# Substitutions in a minibinder against a Caudoviricetes endolysin

The starting design was an 83-residue minibinder that lay with its second and third helices against an endolysin from Caudoviricetes. The target sequence may represent a single domain of that protein.

Target sequence: MIDTLKKAFSLLPPKMNTQAAAQVVLAICYQESHLRTRRQIGGGPARGLAQFEKGNQASKGGVWGVMNHYIVGPIAKAVCEQLGVKSDVDSVYNELEFNDVLAFALARLLLWTSPAPLPTTQQAAWDVYLKTWNPGKPRPADWPQSWLAARGLVDGQ

Starting binder sequence: QEYNENNTPEELIKVAEEFLKLAEKLKEFVDDDHELMLEILQAYYNKIKSGKYTKKELKEFIQFINDVSKMLDILVKAEKAKQ

Backbone model:
């Protein structure tokens, strides 16, 4: 899992490729999917390890939000080109189920759009997660495990 | 949005200069993501100041100035909380 994340971050601007950012992205993905689920349980619309919804122009969220963001959108399209993925919203959304490199790259780009400092504590990371993923059912009791698991993965590399 | 198309390019250039100065004063609170934002601000600033820019580039500069303003507001709050 950590090697897949390292590949994803290697496709991004160097300042996005940090161990602190890797821990935050891994914690969010662990919270969202346990690093296992790539299609939302119960038939919901979320896809990939970061559980992106497709989004649209009205919501400005999900895959649509990242791909149409004026700064990170061009970066996301370059990632898609390097991965041989068509960069339209539908193609990216469908690819997330089968491409963990793409999932980690998009998660990092979404995180970058937050104006908050990159968090380095469990509580600050929870706050950033809520604001950036805006989960429908936040599970705060699960977060300490997700944060600890992410730290273990980053430290064990 | 605090800044918009009613601001002249000259006003926006001055705002970017003030934001870069403020970021330097707050550099102990600037992380790698913030540094990338400031590099992008510098790049937009240089482009707009050159006079050789498109309407699209100017609209992106305005939007990016507003994004940097939000970032700097957060850094100012972090500095005040340290006091």
């Amino acid at each position: 899992m950590i090697d897949t994340l390292k590949k994803a971050f290697s496709l991004l601007p160097p300042k996005m490729n940090t161990q602190a950012a890797a821990q935050v992205v891994l914690a969010i993905c662990y919270q969202e999917s346990h690093l296992r689920t790539r299609r939302q349980i119960g038939g919901g619309p979320a896809r990939g390890l970061a559980q992106f919804e497709k989004g649209n122009q009205a919501s400005k969220g999900g895959v649509w939000g990242v791909m149409n963001h004026y700064i990170v959108g061009p970066i996301a399209k370059a990632v898609c080109e390097q991965l041989g993925v068509k960069s339209d919203v539908d193609s990216v959304y469908n690819e997330l189920e089968f491409n963990d490199v793409l999932a980690f790259a998009l998660a990092r780009l979404l995180l970058w759009t937050s104006p908050a400092p990159l968090p380095t504590t469990q509580q600050a990371a929870w706050d950033v997660y809520l604001k950036t993923w805006n989960p429908g059912k936040p599970r705060p009791a699960d977060w300490p495990q997700s944060w600890l698991a992410a730290r273990g993965l980053v430290d064990g590399q | 949005q605090e800044y918009n198309e009613n601001n002249t390019p000259e006003e926006l250039i001055k705002v970017a200069e003030e934001f870069l100065k403020l970021a330097e004063k707050l550099k102990e609170f600037v992380d790698d993501d913030h540094e990338l934002m400031l590099e992008i601000l510098q790049a937009y600033y240089n482009k707009i100041k050159s006079g050789k820019y498109t309407k699209k580039e100017l609209k992106e500069f305005i939007q990016f100035i507003n994004d940097v303003s939000k970032m700097l507001d957060i850094l100012v709050k972090a500095e005040k909380a340290k006091q």

On binder helix 2, Leu36, Met37 and Ile40 gathered around target Trp112, while Asp33 formed a salt bridge with target Arg108, and Glu35 and Glu39 paired with target Lys15. Helix 3 met target Tyr70 through Glu60, Gln63, Phe64 and Asp67. All structures and outcomes here were computed rather than measured, so experiments might show otherwise.

Each mutant was compared with its parent, the best design up to that point. All substitutions were in the binder.

## p.Leu36Ala + p.Tyr44Arg

Following p.Leu36Ala + p.Tyr44Arg, the target was predicted to be bound far worse than by the parent. Leu36 had nestled among target Pro13, Lys15, Met16 and Trp112, whereas alanine reached only Lys15. Tyr44 had rested on target Ile71, but arginine merely grazed that residue and Tyr70. Lost hydrophobic packing probably explained the decline, although the two substitutions were not separated.

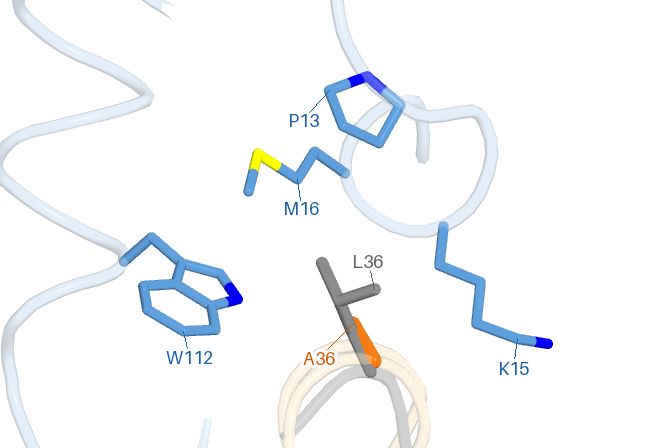
p.Leu36Ala near target Pro13, Lys15, Met16 and Trp112, with the old side chain gray, the new one orange and target residues blue. Throughout, dashed lines are the polar contacts of just the one model drawn; a bond that most other predictions lack is treated as absent in the text.

## p.Met37Lys + p.Tyr44Trp

When p.Met37Lys + p.Tyr44Trp was introduced, predicted binding improved. Lys37 lay against target Trp112 as methionine had, and added hydrogen bonds to the backbone of target Trp112 and Ser114. Trp44 made no steady contact in place of tyrosine's packing against target Ile71. Lysine, with a nonpolar stem and a hydrogen-bonding tip, offered a plausible explanation, but was not tested alone. Both substitutions were carried forward.

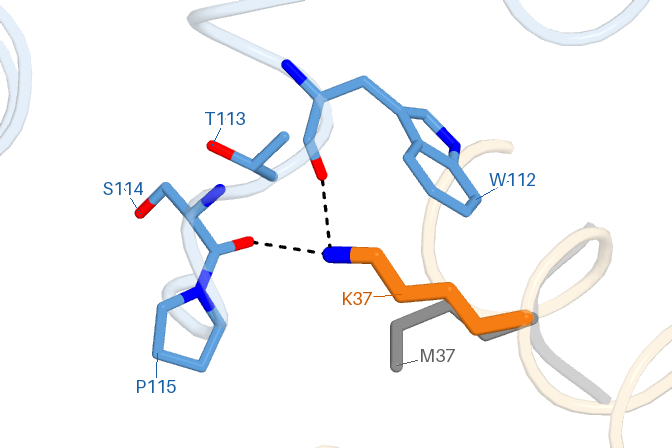
p.Met37Lys beside target Trp112, Thr113, Ser114 and Pro115.

## p.Lys37Ala + p.Glu39Arg

Carrying p.Lys37Ala + p.Glu39Arg, the modelled complex appeared far less stable than the parent's. The mutant could not be placed reliably, so its contacts were unknown. Alanine could not have supplied the side-chain hydrogen bonds of Lys37, and arginine put a positive charge where Glu39 had paired with target Lys15. Either change might have disrupted the interface.

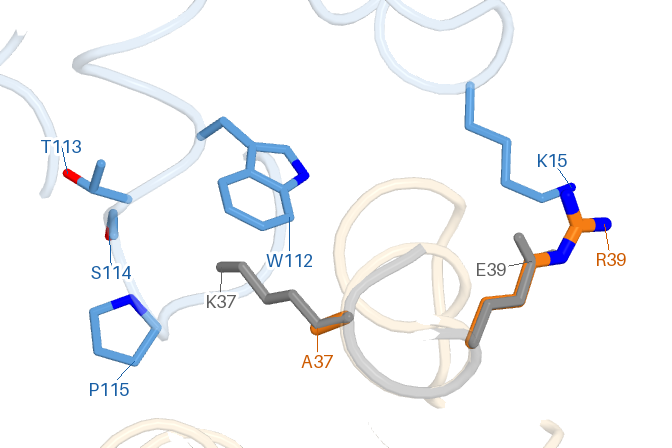
p.Lys37Ala + p.Glu39Arg laid onto the parent's pose, with target Lys15 and Trp112 through Pro115.

## p.Asp32Gly + p.Glu60Lys

Following p.Asp32Gly + p.Glu60Lys, the target was expected to be bound about as well as before. In the parent, Asp32 touched target Lys15 and Thr18, while glycine only brushed Lys15. Lys60 kept glutamate's contact with target Tyr70 despite the reversed charge, suggesting that this contact did not need an acid. The parent was retained.

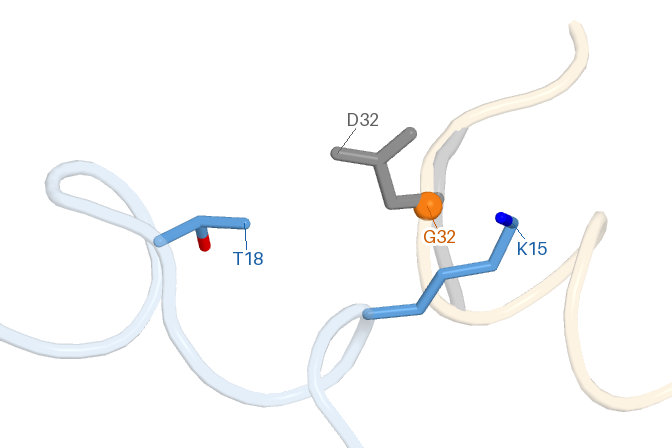
p.Asp32Gly with target Lys15 and Thr18.

## p.Ile40Gln

When p.Ile40Gln was introduced, predicted binding declined sharply. Ile40 on helix 2 had contacted target Ile71 and Trp112, but glutamine kept only Ile71. Binder Leu36 also lost target Pro13, and the backbone hydrogen bond linking binder Phe64 to target Tyr70 disappeared. A polar amide seemed poorly suited to this hydrophobic patch, with effects reaching both binding helices.

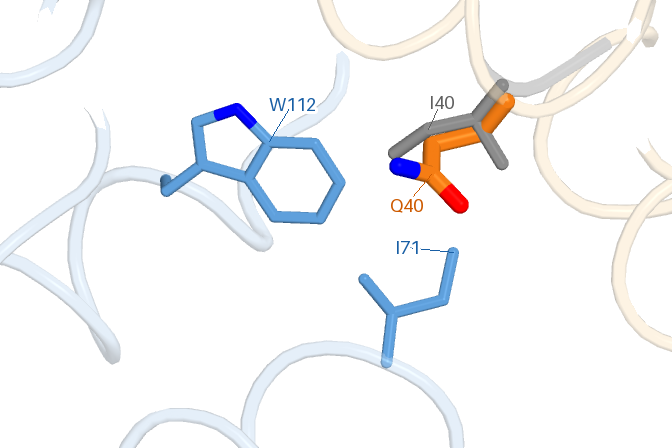
p.Ile40Gln near target Ile71 and Trp112.

## p.Leu36Asn + p.Ile40Tyr

With p.Leu36Asn + p.Ile40Tyr, the computed complex appeared less stable than the parent's. Asn36 gained a hydrogen bond to target Trp112 but gave up target Pro13 and Met16. Tyr40 preserved the contacts with target Ile71 and Trp112, while binder Asp32 and Glu35 stopped packing against target Lys15. The new bond apparently did not offset reduced nonpolar coverage or possible crowding by the ring.

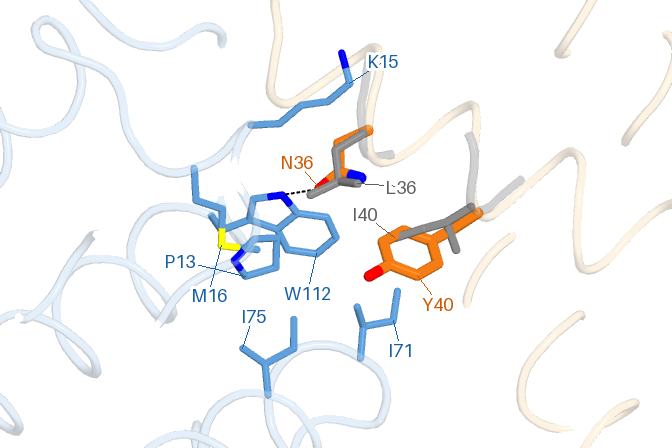
p.Leu36Asn + p.Ile40Tyr among target Pro13, Lys15, Met16, Ile71, Ile75 and Trp112.

## p.Asp33Asn

Following p.Asp33Asn, the target was predicted to be bound much more weakly. Asparagine still lay against target Trp112, but the salt bridge with target Arg108 became a hydrogen bond. Because aspartate and asparagine are nearly identical in size and shape, this single substitution pointed to the negative charge as the important feature.

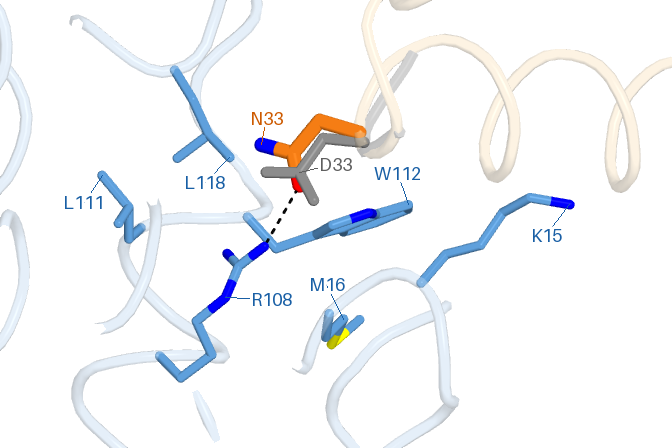
p.Asp33Asn with target Arg108, Trp112 and surrounding residues.

## p.Glu39Asp + p.Gln63Arg

When p.Glu39Asp + p.Gln63Arg was introduced, computed binding declined. The shorter Asp39 kept the salt bridge with target Lys15 but no longer packed against it. On helix 3, Arg63 contacted target Tyr70 as glutamine had. The lost packing was the only evident difference in contacts, although arginine's charge or bulk could also have been responsible.

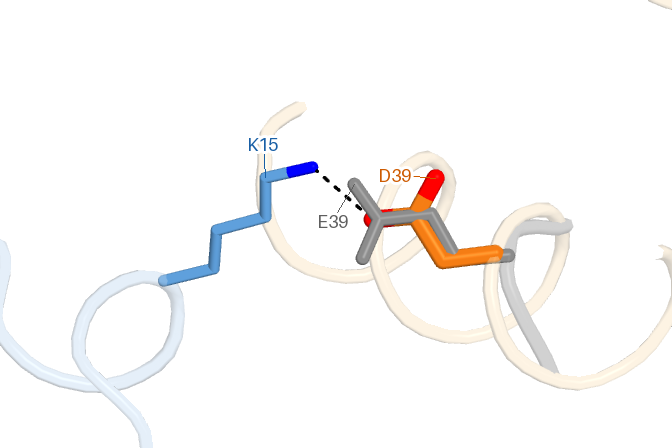
p.Glu39Asp opposite target Lys15.

## p.Glu60Asp + p.Ala78Met

Carrying p.Glu60Asp + p.Ala78Met, the modelled complex appeared more stable than the parent's. Asp60 maintained the contact with target Tyr70. Farther along helix 3, Met78 reached target Pro117, where alanine had made no lasting contact. A longer nonpolar side chain could suit the proline ring, but this mutant did not show which substitution mattered. Both were carried forward.

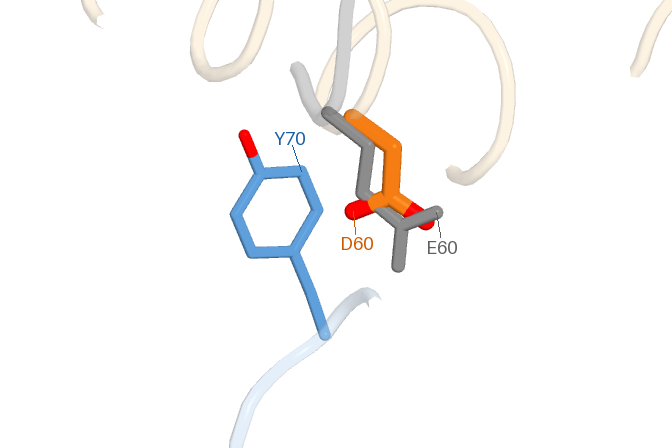
p.Glu60Asp beside target Tyr70.

## p.Asp32Gly

Following p.Asp32Gly alone, the target was predicted to be bound about as well as by the parent. Contacts with target Lys15 and Thr18 again dwindled to a faint touch on Lys15. The side chain at the start of helix 2 therefore seemed dispensable, unlike that of its neighbor Asp33. The parent kept Asp32.

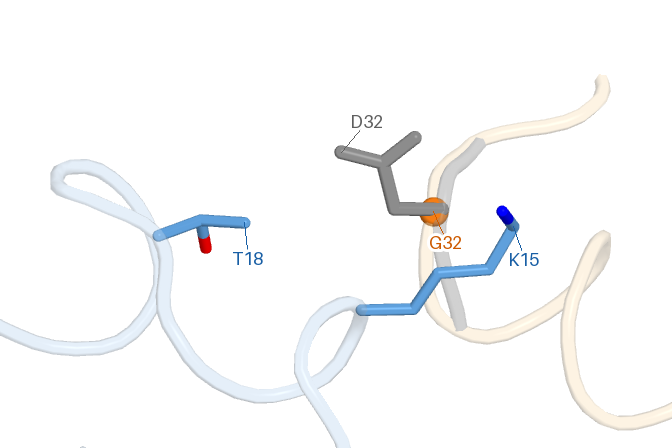
p.Asp32Gly near target Lys15 and Thr18.

## p.Glu39Asp + p.Asp67Asn

When p.Glu39Asp + p.Asp67Asn was introduced, predicted binding fell steeply. No dependable binding arrangement emerged, so only the parent's contacts could be interpreted. There, Glu39 paired with target Lys15 and Asp67 hydrogen-bonded to target Tyr70. A neutral amide is generally a weaker acceptor than a carboxylate, which may have loosened the hold on that tyrosine.

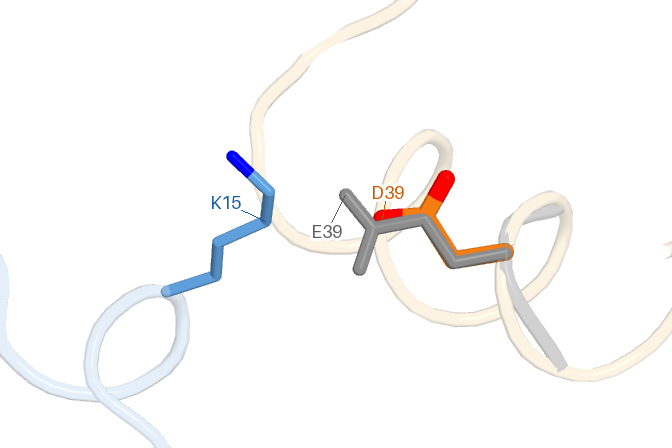
p.Glu39Asp laid onto the parent's pose, with target Lys15.

## p.Phe64Leu

With p.Phe64Leu, the computed complex appeared more stable than the parent's. Leucine kept the packing and backbone hydrogen bond with target Tyr70 but relinquished target Ile71. Binder Ile40 regained its contact with Ile71, which had lapsed in the parent, and binder Asp32 lost target Lys15. The smaller side chain on helix 3 may have let helix 2 settle more favorably. This mutant became the parent.

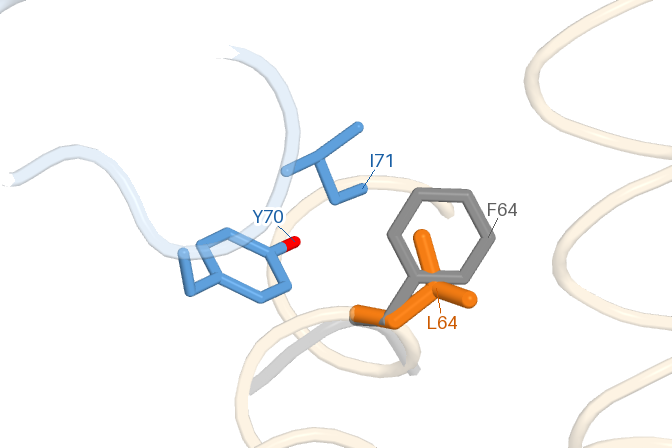
p.Phe64Leu next to target Tyr70 and Ile71.

## p.Asp60Tyr

Following p.Asp60Tyr, the target was expected to be bound about equally well. Tyrosine rested against target Tyr70, as aspartate had, with no apparent benefit from the added ring. Acidic, basic and aromatic residues had all made this contact, suggesting a permissive position. Asp60 was retained.

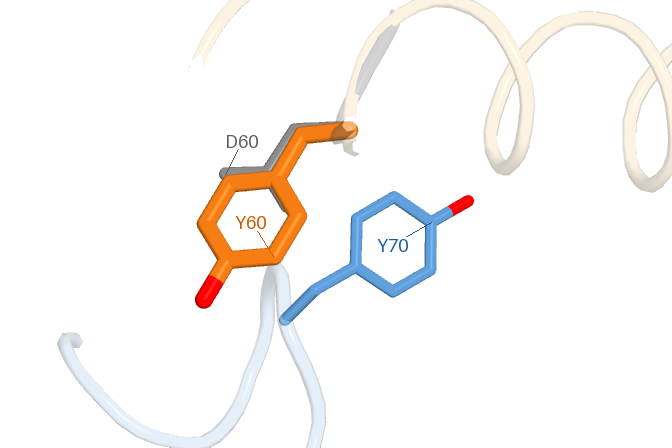
p.Asp60Tyr beside target Tyr70.

## p.Lys37Met + p.Ile40Pro

When p.Lys37Met + p.Ile40Pro was introduced, predicted binding declined. Met37 stayed against target Trp112 without lysine's hydrogen bonds to the target backbone. Pro40 lost Trp112, scarcely reached target Ile71 and, lacking a backbone amide hydrogen, may have distorted helix 2.

Other contacts shifted as well. Binder Glu39 and Trp44 lost packing against target Lys15 and Ile71, respectively, and Leu64 lost its backbone hydrogen bond with target Tyr70. Gains elsewhere, including a backbone hydrogen bond between binder Asp33 and target Trp112, apparently did not compensate.

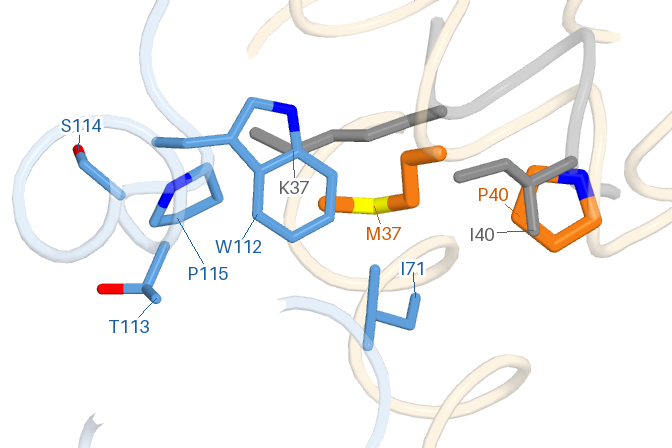
p.Lys37Met + p.Ile40Pro with target Ile71 and Trp112 through Pro115.

## p.Asp31Phe + p.Gln63Ile

Carrying p.Asp31Phe + p.Gln63Ile, the modelled complex appeared less stable than the parent's. Asp31, in the loop before helix 2, had hydrogen-bonded to the backbone of target Leu118, whereas phenylalanine found no steady partner. Ile63 still touched target Tyr70. Binder Asp32 and Asp67 gained packing against target Leu118 and Tyr70, respectively, but Glu35 lost its salt bridge with target Lys15, and Leu36 lost target Pro13. Releasing the loop may have shifted helix 2, although a cost from Ile63 could not be excluded.

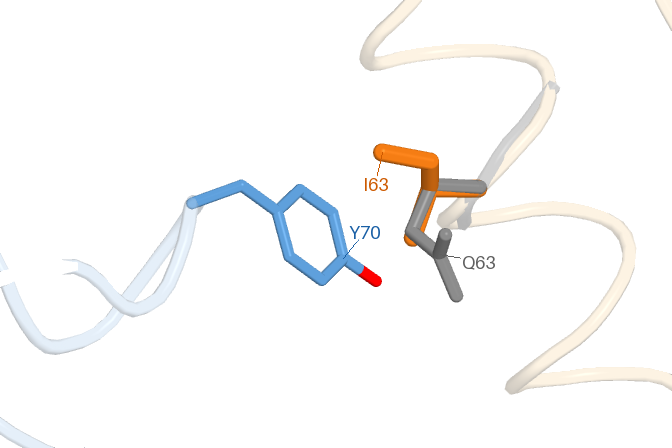
p.Gln63Ile near target Tyr70.

## p.Glu39Asp

Following p.Glu39Asp alone, the target was predicted to be bound about as well as by the parent. The salt bridge with target Lys15 survived without the accompanying packing, so charge seemed to matter more than length. This implicated p.Gln63Arg and p.Asp67Asn in the earlier declines involving Asp39, although those mutants had different parents. Glu39 was retained.

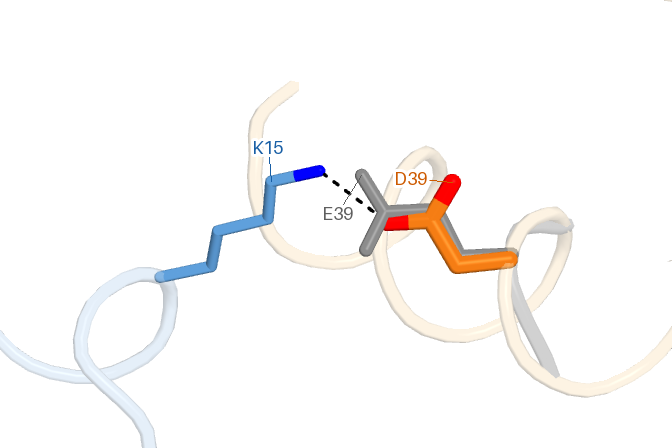
p.Glu39Asp with target Lys15.

## p.Met78Ala

When p.Met78Ala was introduced, computed binding held roughly steady. Restoring alanine removed the contact with target Pro117, which thus seemed to contribute little in this parent. The earlier gain from p.Glu60Asp + p.Ala78Met could not safely be assigned to methionine, and the unchanged contact at position 60 did not explain it either. Met78 was retained.

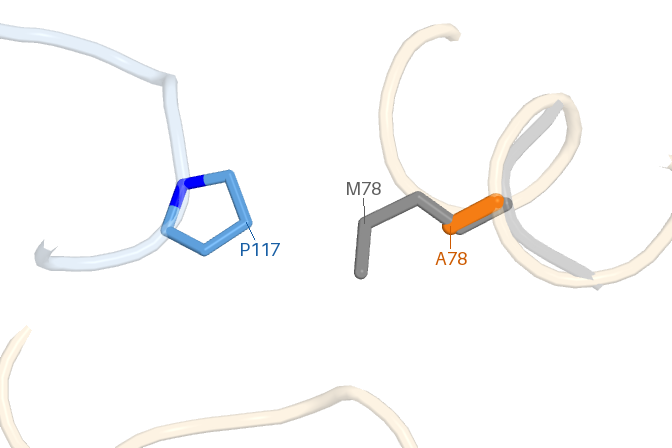
p.Met78Ala near target Pro117.

## The resulting design

The best design carried p.Met37Lys + p.Tyr44Trp + p.Glu60Asp + p.Phe64Leu + p.Ala78Met. It was predicted to bind far better than the starting design, and its interface was modelled with confidence. In this complex, binder Trp44 lay against target Tyr70 and Ile71, and binder His34 hydrogen-bonded to the backbone of target Pro115.

Final binder sequence: QEYNENNTPEELIKVAEEFLKLAEKLKEFVDDDHELKLEILQAWYNKIKSGKYTKKELKDFIQLINDVSKMLDILVKMEKAKQ

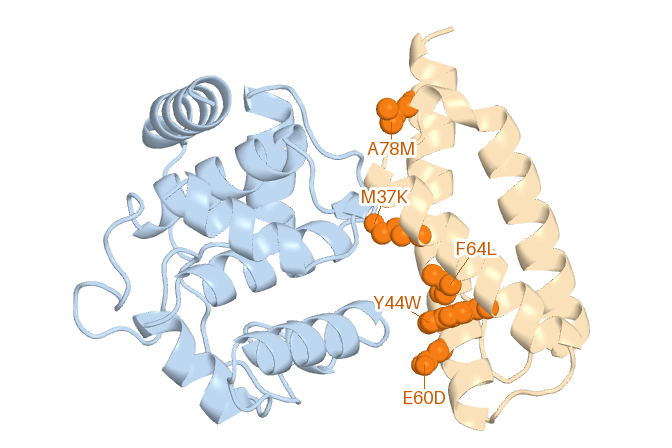
The whole final complex, with the target pale blue, the binder pale orange and side chains that differ from the start as orange spheres.

## What the predictions favored

The predictions favored a hydrophobic center bordered by specific polar contacts. Aliphatic side chains at binder positions 36 and 40 covered the target patch formed by Pro13, Met16, Ile71 and Trp112. Around them, the clearest preference was for a negative charge at position 33, facing target Arg108. Acids at 35 and 39 met target Lys15, with either length tolerated at 39. Leucine was preferred to phenylalanine at 64.

Evidence from paired substitutions also supported keeping binder Lys37 and Asp31 as partners for the target backbone, and Asp67 and Gln63 beside target Tyr70. Binder positions 32, 60 and 78 tolerated change.

The predictions argued most directly against neutralizing binder Asp33 or placing a polar amide at 40. With less certainty, they disfavored small or polar residues at 36, proline at 40, arginine at 39 or 63, and removal of the charged hydrogen-bonding groups at 31, 37 and 67.